The target is a periplasmic divalent cation tolerance protein from Synechococcales, possibly a single domain of it. Its site is a surface of helices and adjoining loops, and the binder is a nanobody. All structures and binding effects here come from computation rather than measurement.

Target sequence: MTGSIDQEQQLLTIHTTVANLDDARQLARRVVAGRLAACAQLQPIDSLYFWKGELVEEQEIRISFKTSRGQQPALMELIREAHPYELPEISTTPLQDVDPAYRRWLIEQVQPSGAPAPAQEPKKEPEQEPKSPWQSDPIAER

Starting nanobody: EVQLVESGGGVVQPGGSLRLSCVASRIIKRLGVMAWYRQTPGNQRDWLATISSDGRASYADSVKGRFTVSRDNAKNTVYLQMNSLRPEDTALYYCRDLGKDYWGQGTLVTVSS

This is the structural model for those sequences.
């Protein structure tokens, strides 16, 4: 059993930044719904940089997408196409020593098994993966 | 106005094959990263496959080995070749351009004796 499957399932974070939370949520929703990433983490940041000869100081939202190497090319392409900036930051950081339960959950999100529901599935709250610690809504919508 | 149109759905026996097409309207100059989903009544849409503009594809485990996504960028068309169809593949099938966030209207596939 083979190194290319192990390589495709190597985990990484893909980073980008957008101007505000609405843009961040719009991009993140499409990425996660397309199974290009298992989750997107959004953080307010302060950025300083030169742009077209001027020193810019602004607040932005940093998006960190947790995904697998197999999804990296398609995710980076999607970010380039959908991104509101003329020249977006798009970069990656490998993940090392990932907790085994988190690793399994992450891989399942980007390569779901599609196991059929039981013959009589109870009408309970959706139970797909370990609960997100920040999922306080009664029902995950979308 | 509809920007993506799926076609190729129909009734097929178990073990059979169908090829679905997703064609962009003239408004869309170039398809981006594309995905296929399916939906049964009362359920959320299930992701099946994603394909990048250069043709790299990924699949849900439930369809890997049976379904193949491909694209013809000159025709602004994405395809889903479905082989070894099973009754549980009966669903409404949708394509989506993830970069532009457009959905097609769906095409129905029924797998039954």
């Amino acid at each position: 059993m083979t190194g290319s499957i192990d390589q495709e399932q190597q985990l990484l974070t893909i980073h980008t930044t957008v101007a505000n939370l609405d843009d961040a949520r719009q991009l993140a929703r499409r990425v996660v719904a397309g199974r290009l990433a298992a989750c997107a983490q959004l953080q307010p940041i302060d950025s300083l940089y030169f742009w077209k000869g001027e020193l810019v100081e602004e607040q932005e939202i940093r998006i960190s997408f947790k995904t697998s190497r197999g999804q990296q090319p398609a995710l980076m392409e999607l970010i380039r196409e959908a991104h509101p900036y003329e020249l977006p930051e798009i970069s990656t950081t490998p993940l090392q020593d990932v907790d085994p339960a988190y690793r399994r959950w992450l891989i399942e999100q980007v390569q779901p098994s599609g196991a059929p529901a039981p013959a009589q599935e109870p009408k309970k709250e959706p139970e797909q993966e370990p609960k997100s610690p920040w999922q306080s809504d009664p029902i995950a919508e979308r | 106005e509809v920007q993506l149109v799926e076609s190729g759905g129909g009734v097929v026996q178990p073990g059979g094959s169908l090829r679905l097409s997703c064609v962009a309207s003239r408004i869309i100059k170039r398809l981006g990263v594309m995905a296929w989903y399916r939906q049964t009544p009362g359920n959320q849409r299930d992701w099946l496959a994603t394909i990048s503009s250069d043709g790299r594809a990924s699949y849900a485990d439930s369809v890997k080995g049976r379904f193949t996504v491909s694209r013809d960028n000159a025709k602004n068309t994405v395809y889903l070749q479905m082989n070894s169809l099973r009754p549980e593949d009966t669903a409404l099938y949708y394509c989506r351009d993830l970069g532009k966030d457009y959905w097609g209207q769906g095409t129905l596939v029924t797998v039954s004796s």

Positions are counted sequentially along each chain, not by an antibody numbering scheme. Every replacement is made in the binder, on the running best, which at first is the starting nanobody.

## Candidate 1

Problem: Which direction does predicted binding move with D to E at position 101?

Solution: Sharply downward. The binder's D101 in CDR3 rests against target R30. Glutamate keeps the charge and adds reach, yet the candidate has no reliable pose. The contacts do not explain why.

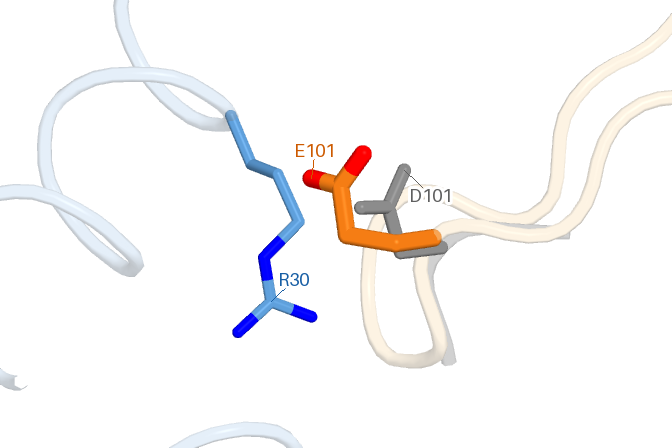
D to E at position 101 beside target R30, with the old side chain gray, the new one orange and target residues blue. Throughout, dashed lines are the polar contacts of just the one model drawn; the text follows the consensus of the predictions, so the two can differ.

## Candidate 2

Problem: Are V to R at position 33 and G to Y at position 99 expected to make the binder stickier?

Solution: No, likely far less sticky. Originally, the binder's V33 in CDR1 lies against target E77 and L78, and its G99 backbone in CDR3 hydrogen-bonds to target R30. With both enlarged, no convincing complex emerges, perhaps through crowding.

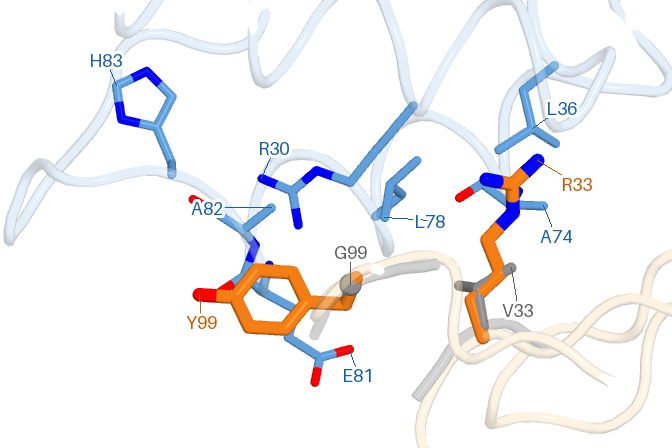
The replacements at positions 33 and 99 near target R30, L78 and E81.

## Candidate 3

Problem: After S to H at position 52, S to N at position 53 and G to M at position 99, how well is this binder predicted to bind?

Solution: Probably much less well than before. In CDR2, the binder's S52 touches target A74, while its S53 hydrogen-bonds to target E77 through both backbone and side chain. The candidate's placement is uncertain, and no single replacement can be blamed.

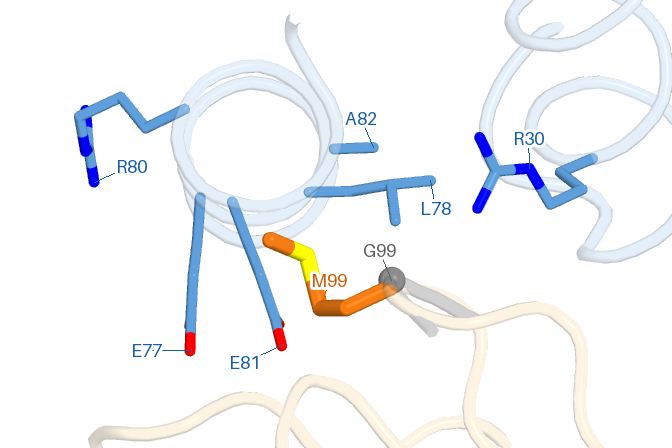
G to M at position 99 near target R30, L78 and E81.

## Candidate 4

Problem: Is a candidate with G to H at position 32, S to L at position 53 and D to N at position 54 worth synthesizing for tighter binding?

Solution: No, it is predicted to bind far worse, with no dependable pose. The binder's G32 in CDR1 only grazes the target. Neutralizing its D54 should ease repulsion from target E77, but leucine at 53 cannot supply serine's side-chain hydrogen bond to that glutamate, which may matter more.

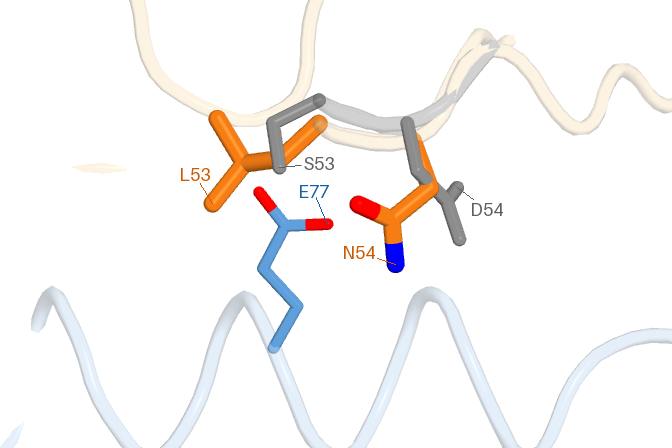
The replacements at positions 53 and 54 beside target E77.

## Candidate 5

Problem: Which way does predicted binding move with G to L at position 32, R to K at position 56 and G to S at position 99?

Solution: Steeply downward. The binder's R56 in CDR2 forms a salt bridge with target E8 and leans on target P73. Lysine keeps the charge, but two flexible glycines also go. The candidate has no credible pose, and the cause remains open.

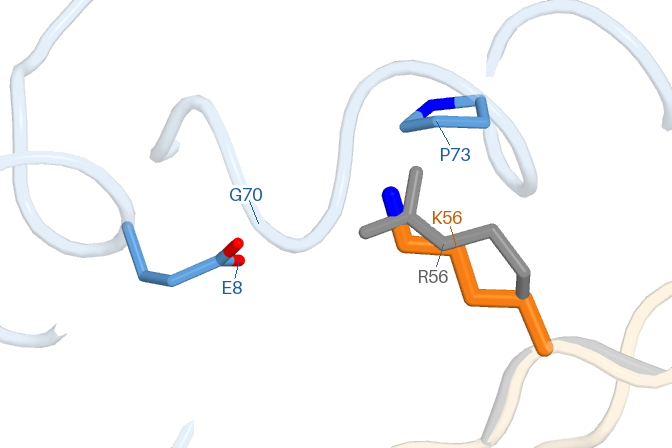
R to K at position 56 near target E8, G70 and P73.

## Candidate 6

Problem: Are S to K at position 52 and L to R at position 98 expected to make the binder stickier?

Solution: No, likely much less sticky. The binder's S52 meets target A74, and its L98 in CDR3 meets target L78. Long, charged side chains plausibly suit these nonpolar partners poorly, and no trustworthy pose results.

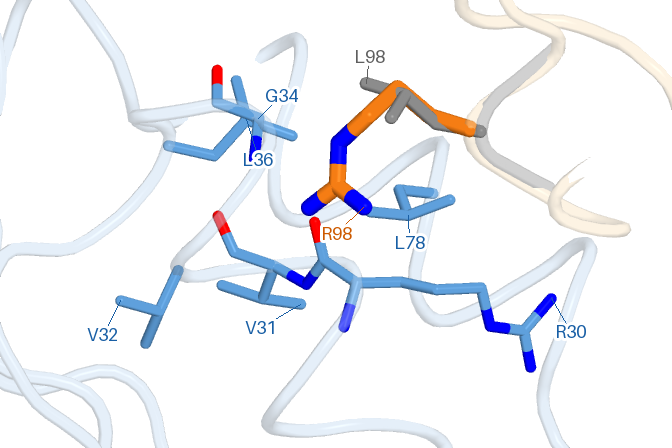
L to R at position 98 near target R30, L36 and L78.

## Candidate 7

Problem: After S to N at position 58 and R to Y at position 96, how well is this binder predicted to bind?

Solution: Probably far better than before. The pose shifts, and in CDR2 the binder's N58 only brushes the target, where S58 hydrogen-bonded to target Q71. In CDR3, its Y96 packs against target R30, which R96 hardly reached. Removing a positive charge near that arginine may help, though neither replacement is tested alone. Both enter the running best.

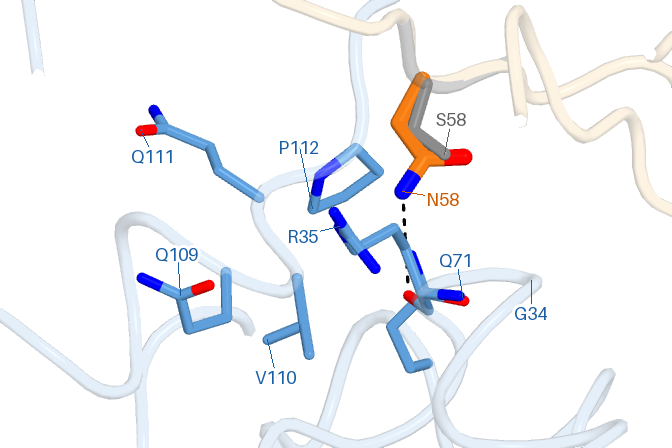
S to N at position 58 near target R35, Q71 and P112.

## Candidate 8

Problem: Is a candidate with G to Y at position 32 and L to R at position 98 worth synthesizing for tighter binding?

Solution: No, it is predicted to bind much worse. The binder's G32 skims target E77 and E81, and its L98 packs against target L78, but the candidate cannot be placed reliably. Both arginine at 98 and enlargement at 32 have appeared in earlier losses, so either could be responsible.

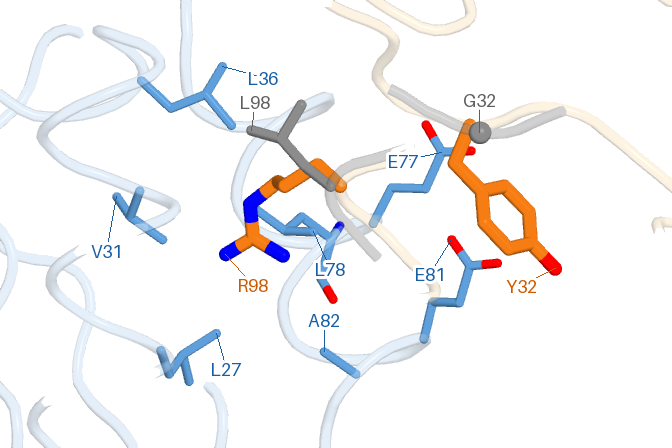
The replacements at positions 32 and 98 near target L36, L78 and E81.

## Candidate 9

Problem: Which direction does predicted binding move with T to V at position 50, S to I at position 52 and D to E at position 101?

Solution: Upward. In a shifted pose, the binder's V50 in CDR2 gives up threonine's hydrogen bond to the target G34 backbone and packs against target L36 and A74. Its I52 extends beyond target A74 to P73 and E77, and its E101 gains a salt bridge with target R30. Better nonpolar coverage may contribute, but the credit is shared. Glutamate at 101 fared badly alone, so context seems to matter. All three join the running best.

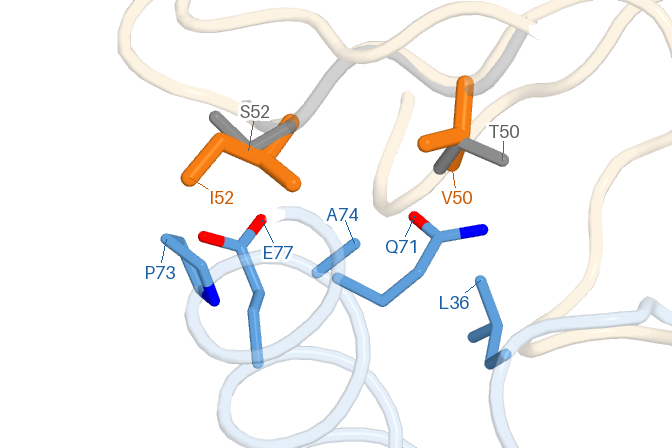
The replacements at positions 50 and 52 near target L36, P73, A74 and E77.

## Candidate 10

Problem: Are V to I at position 33 and E to I at position 101 expected to make the binder stickier?

Solution: No, likely less sticky. The binder's I33 still touches target E77 and L78 but loses the backbone hydrogen bond V33 now makes to target E81. Its I101 lies against target R30 without a salt bridge. These lost polar links may explain the decline.

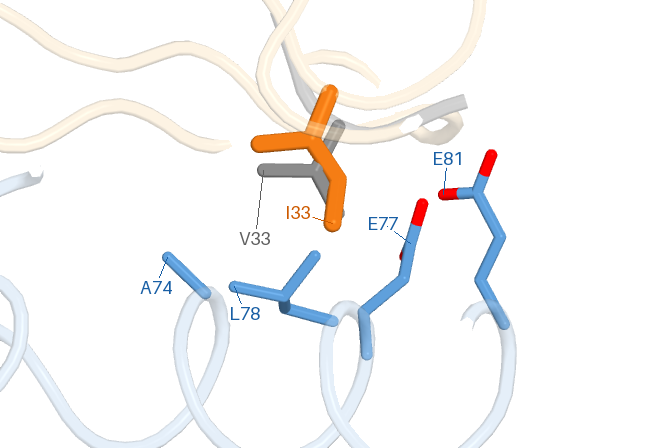
V to I at position 33 near target E77, L78 and E81.

## Candidate 11

Problem: After G to T at position 99, how well is this binder predicted to bind?

Solution: Probably better than before. The binder's T99 keeps the backbone hydrogen bond to target R30 and adds packing and a hydrogen bond with target E81, a plausible use of threonine's methyl and hydroxyl. As the pose shifts, binder framework residues Q44 and W103 reach target Q135 and W134. The binder's D97 loses its unfavorable closeness to target E81, and its K100 loses a salt bridge there. This candidate becomes the running best.

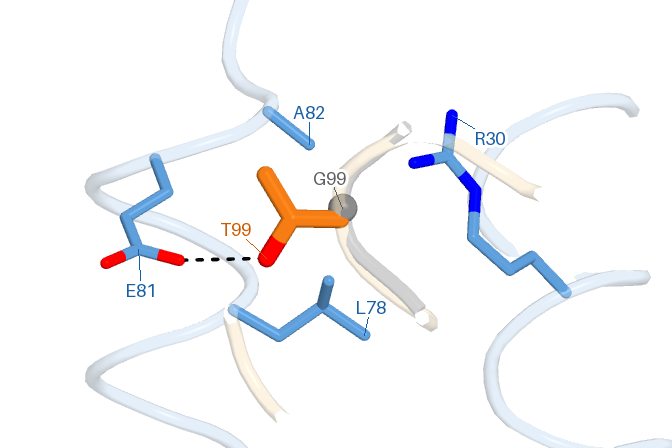
G to T at position 99 near target R30 and E81.

## Candidate 12

Problem: Is a candidate with R to K at position 56 and L to Q at position 98 worth synthesizing for tighter binding?

Solution: No, it is predicted to bind worse. The binder's K56 packs against target P73, which R56 now only grazes. Its Q98 retains leucine's contacts with target L36 and L78, but a polar amide may suit them less. The pose moves, costing the framework contacts with target W134 and Q135 just gained and the binder's Y37 hydrogen bond to target G34.

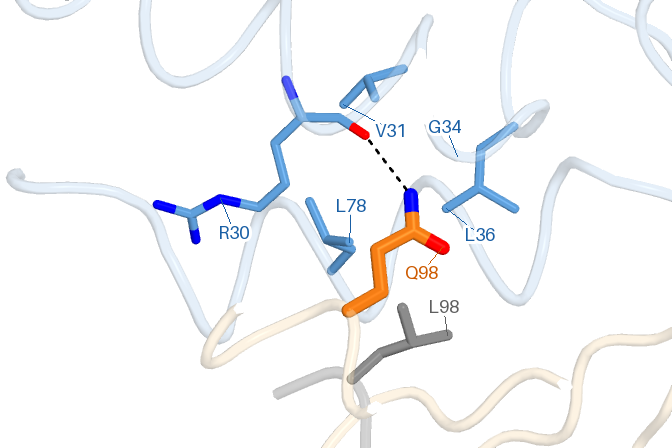
L to Q at position 98 near target R30, L36 and L78.

## Candidate 13

Problem: Which way does predicted binding move with Y to H at position 59 and L to I at position 98?

Solution: Nowhere; it stays about flat. In CDR2, the binder's H59 gains a backbone hydrogen bond to target Q111, which Y59 scarcely touched. Its I98 keeps the packing with target L36 and L78 but loses the backbone bond to target R30. Gains and losses may cancel, and the running best stands.

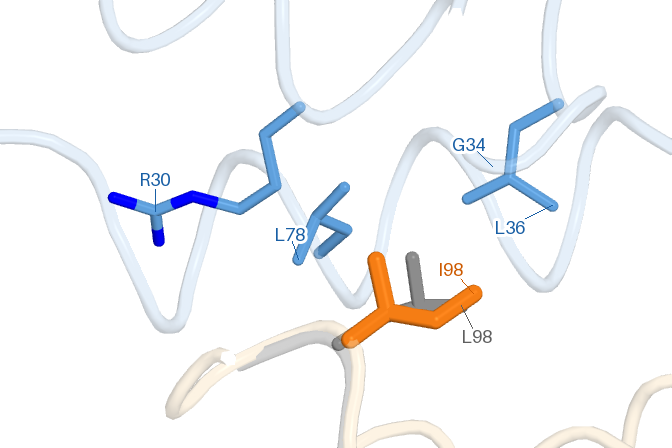
L to I at position 98 near target R30, L36 and L78.

## Candidate 14

Problem: Are V to I at position 33 and V to T at position 50 expected to make the binder stickier?

Solution: No, likely far less sticky. The binder's I33 again lacks the backbone bond to target E81. Its T50 loses valine's packing with target L36 and hardly meets target A74, suggesting a hydroxyl is unwelcome here. The pose shifts, and the binder's L98 leaves target L78. The two replacements' effects cannot be separated.

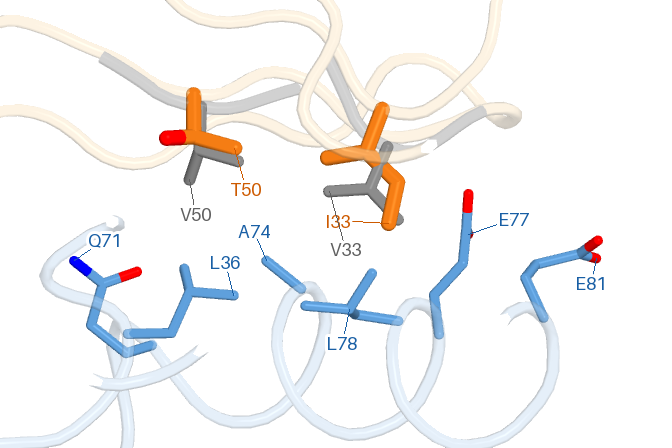
The replacements at positions 33 and 50 near target L36, A74 and E81.

## Candidate 15

Problem: After R to D at position 30, how well is this binder predicted to bind?

Solution: Probably about as well as before. The binder's own R30, in CDR1, only brushes target E81, and aspartate there makes no lasting contact. The position seems too peripheral for charge reversal to matter, and the running best is unchanged.

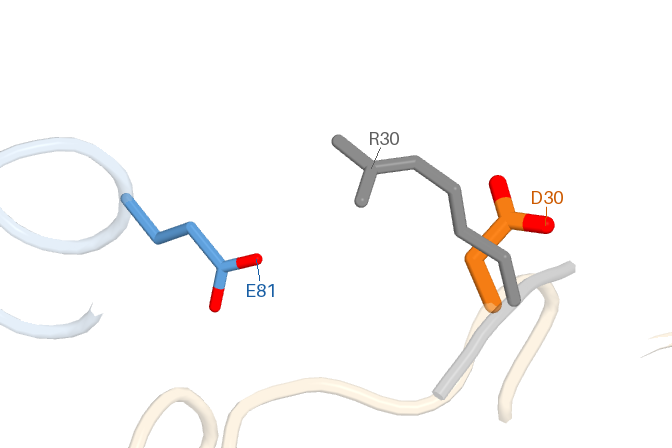
R to D at binder position 30 near target E81.

## What the predictions favor

The best design overall is candidate 11, carrying V50, I52, N58, Y96, T99 and E101. It has a confidently modelled interface and is predicted to bind far better than the start.

Final sequence: EVQLVESGGGVVQPGGSLRLSCVASRIIKRLGVMAWYRQTPGNQRDWLAVIISDGRANYADSVKGRFTVSRDNAKNTVYLQMNSLRPEDTALYYCYDLTKEYWGQGTLVTVSS

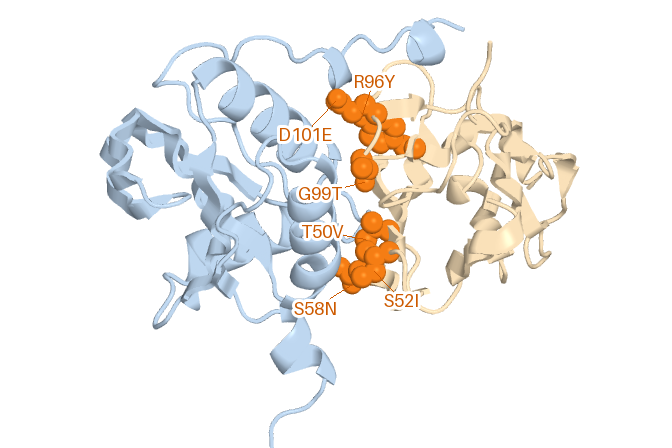
The final complex, with the target pale blue, the binder pale orange and side chains that differ from the start as orange spheres.

The predictions favor nonpolar binder side chains over target L36, P73, A74 and L78: valine at 33 and 50, isoleucine at 52, and leucine or perhaps isoleucine at 98. Polar partners accompany them, with binder S53 bonding to target E77, N58 to target G70 and Q71, T99 to target E81 and R30, and E101 to target R30. The binder's Y96 ends up against target W134, and its framework adds W47 against target P112 and W103 against target W134.

The predictions discourage arginine or glutamine at binder position 98, isoleucine at 33, larger residues at 32, replacing S53, and returning to threonine at 50 or dropping the charge at 101. These warnings all come from combined replacements, so each is tentative.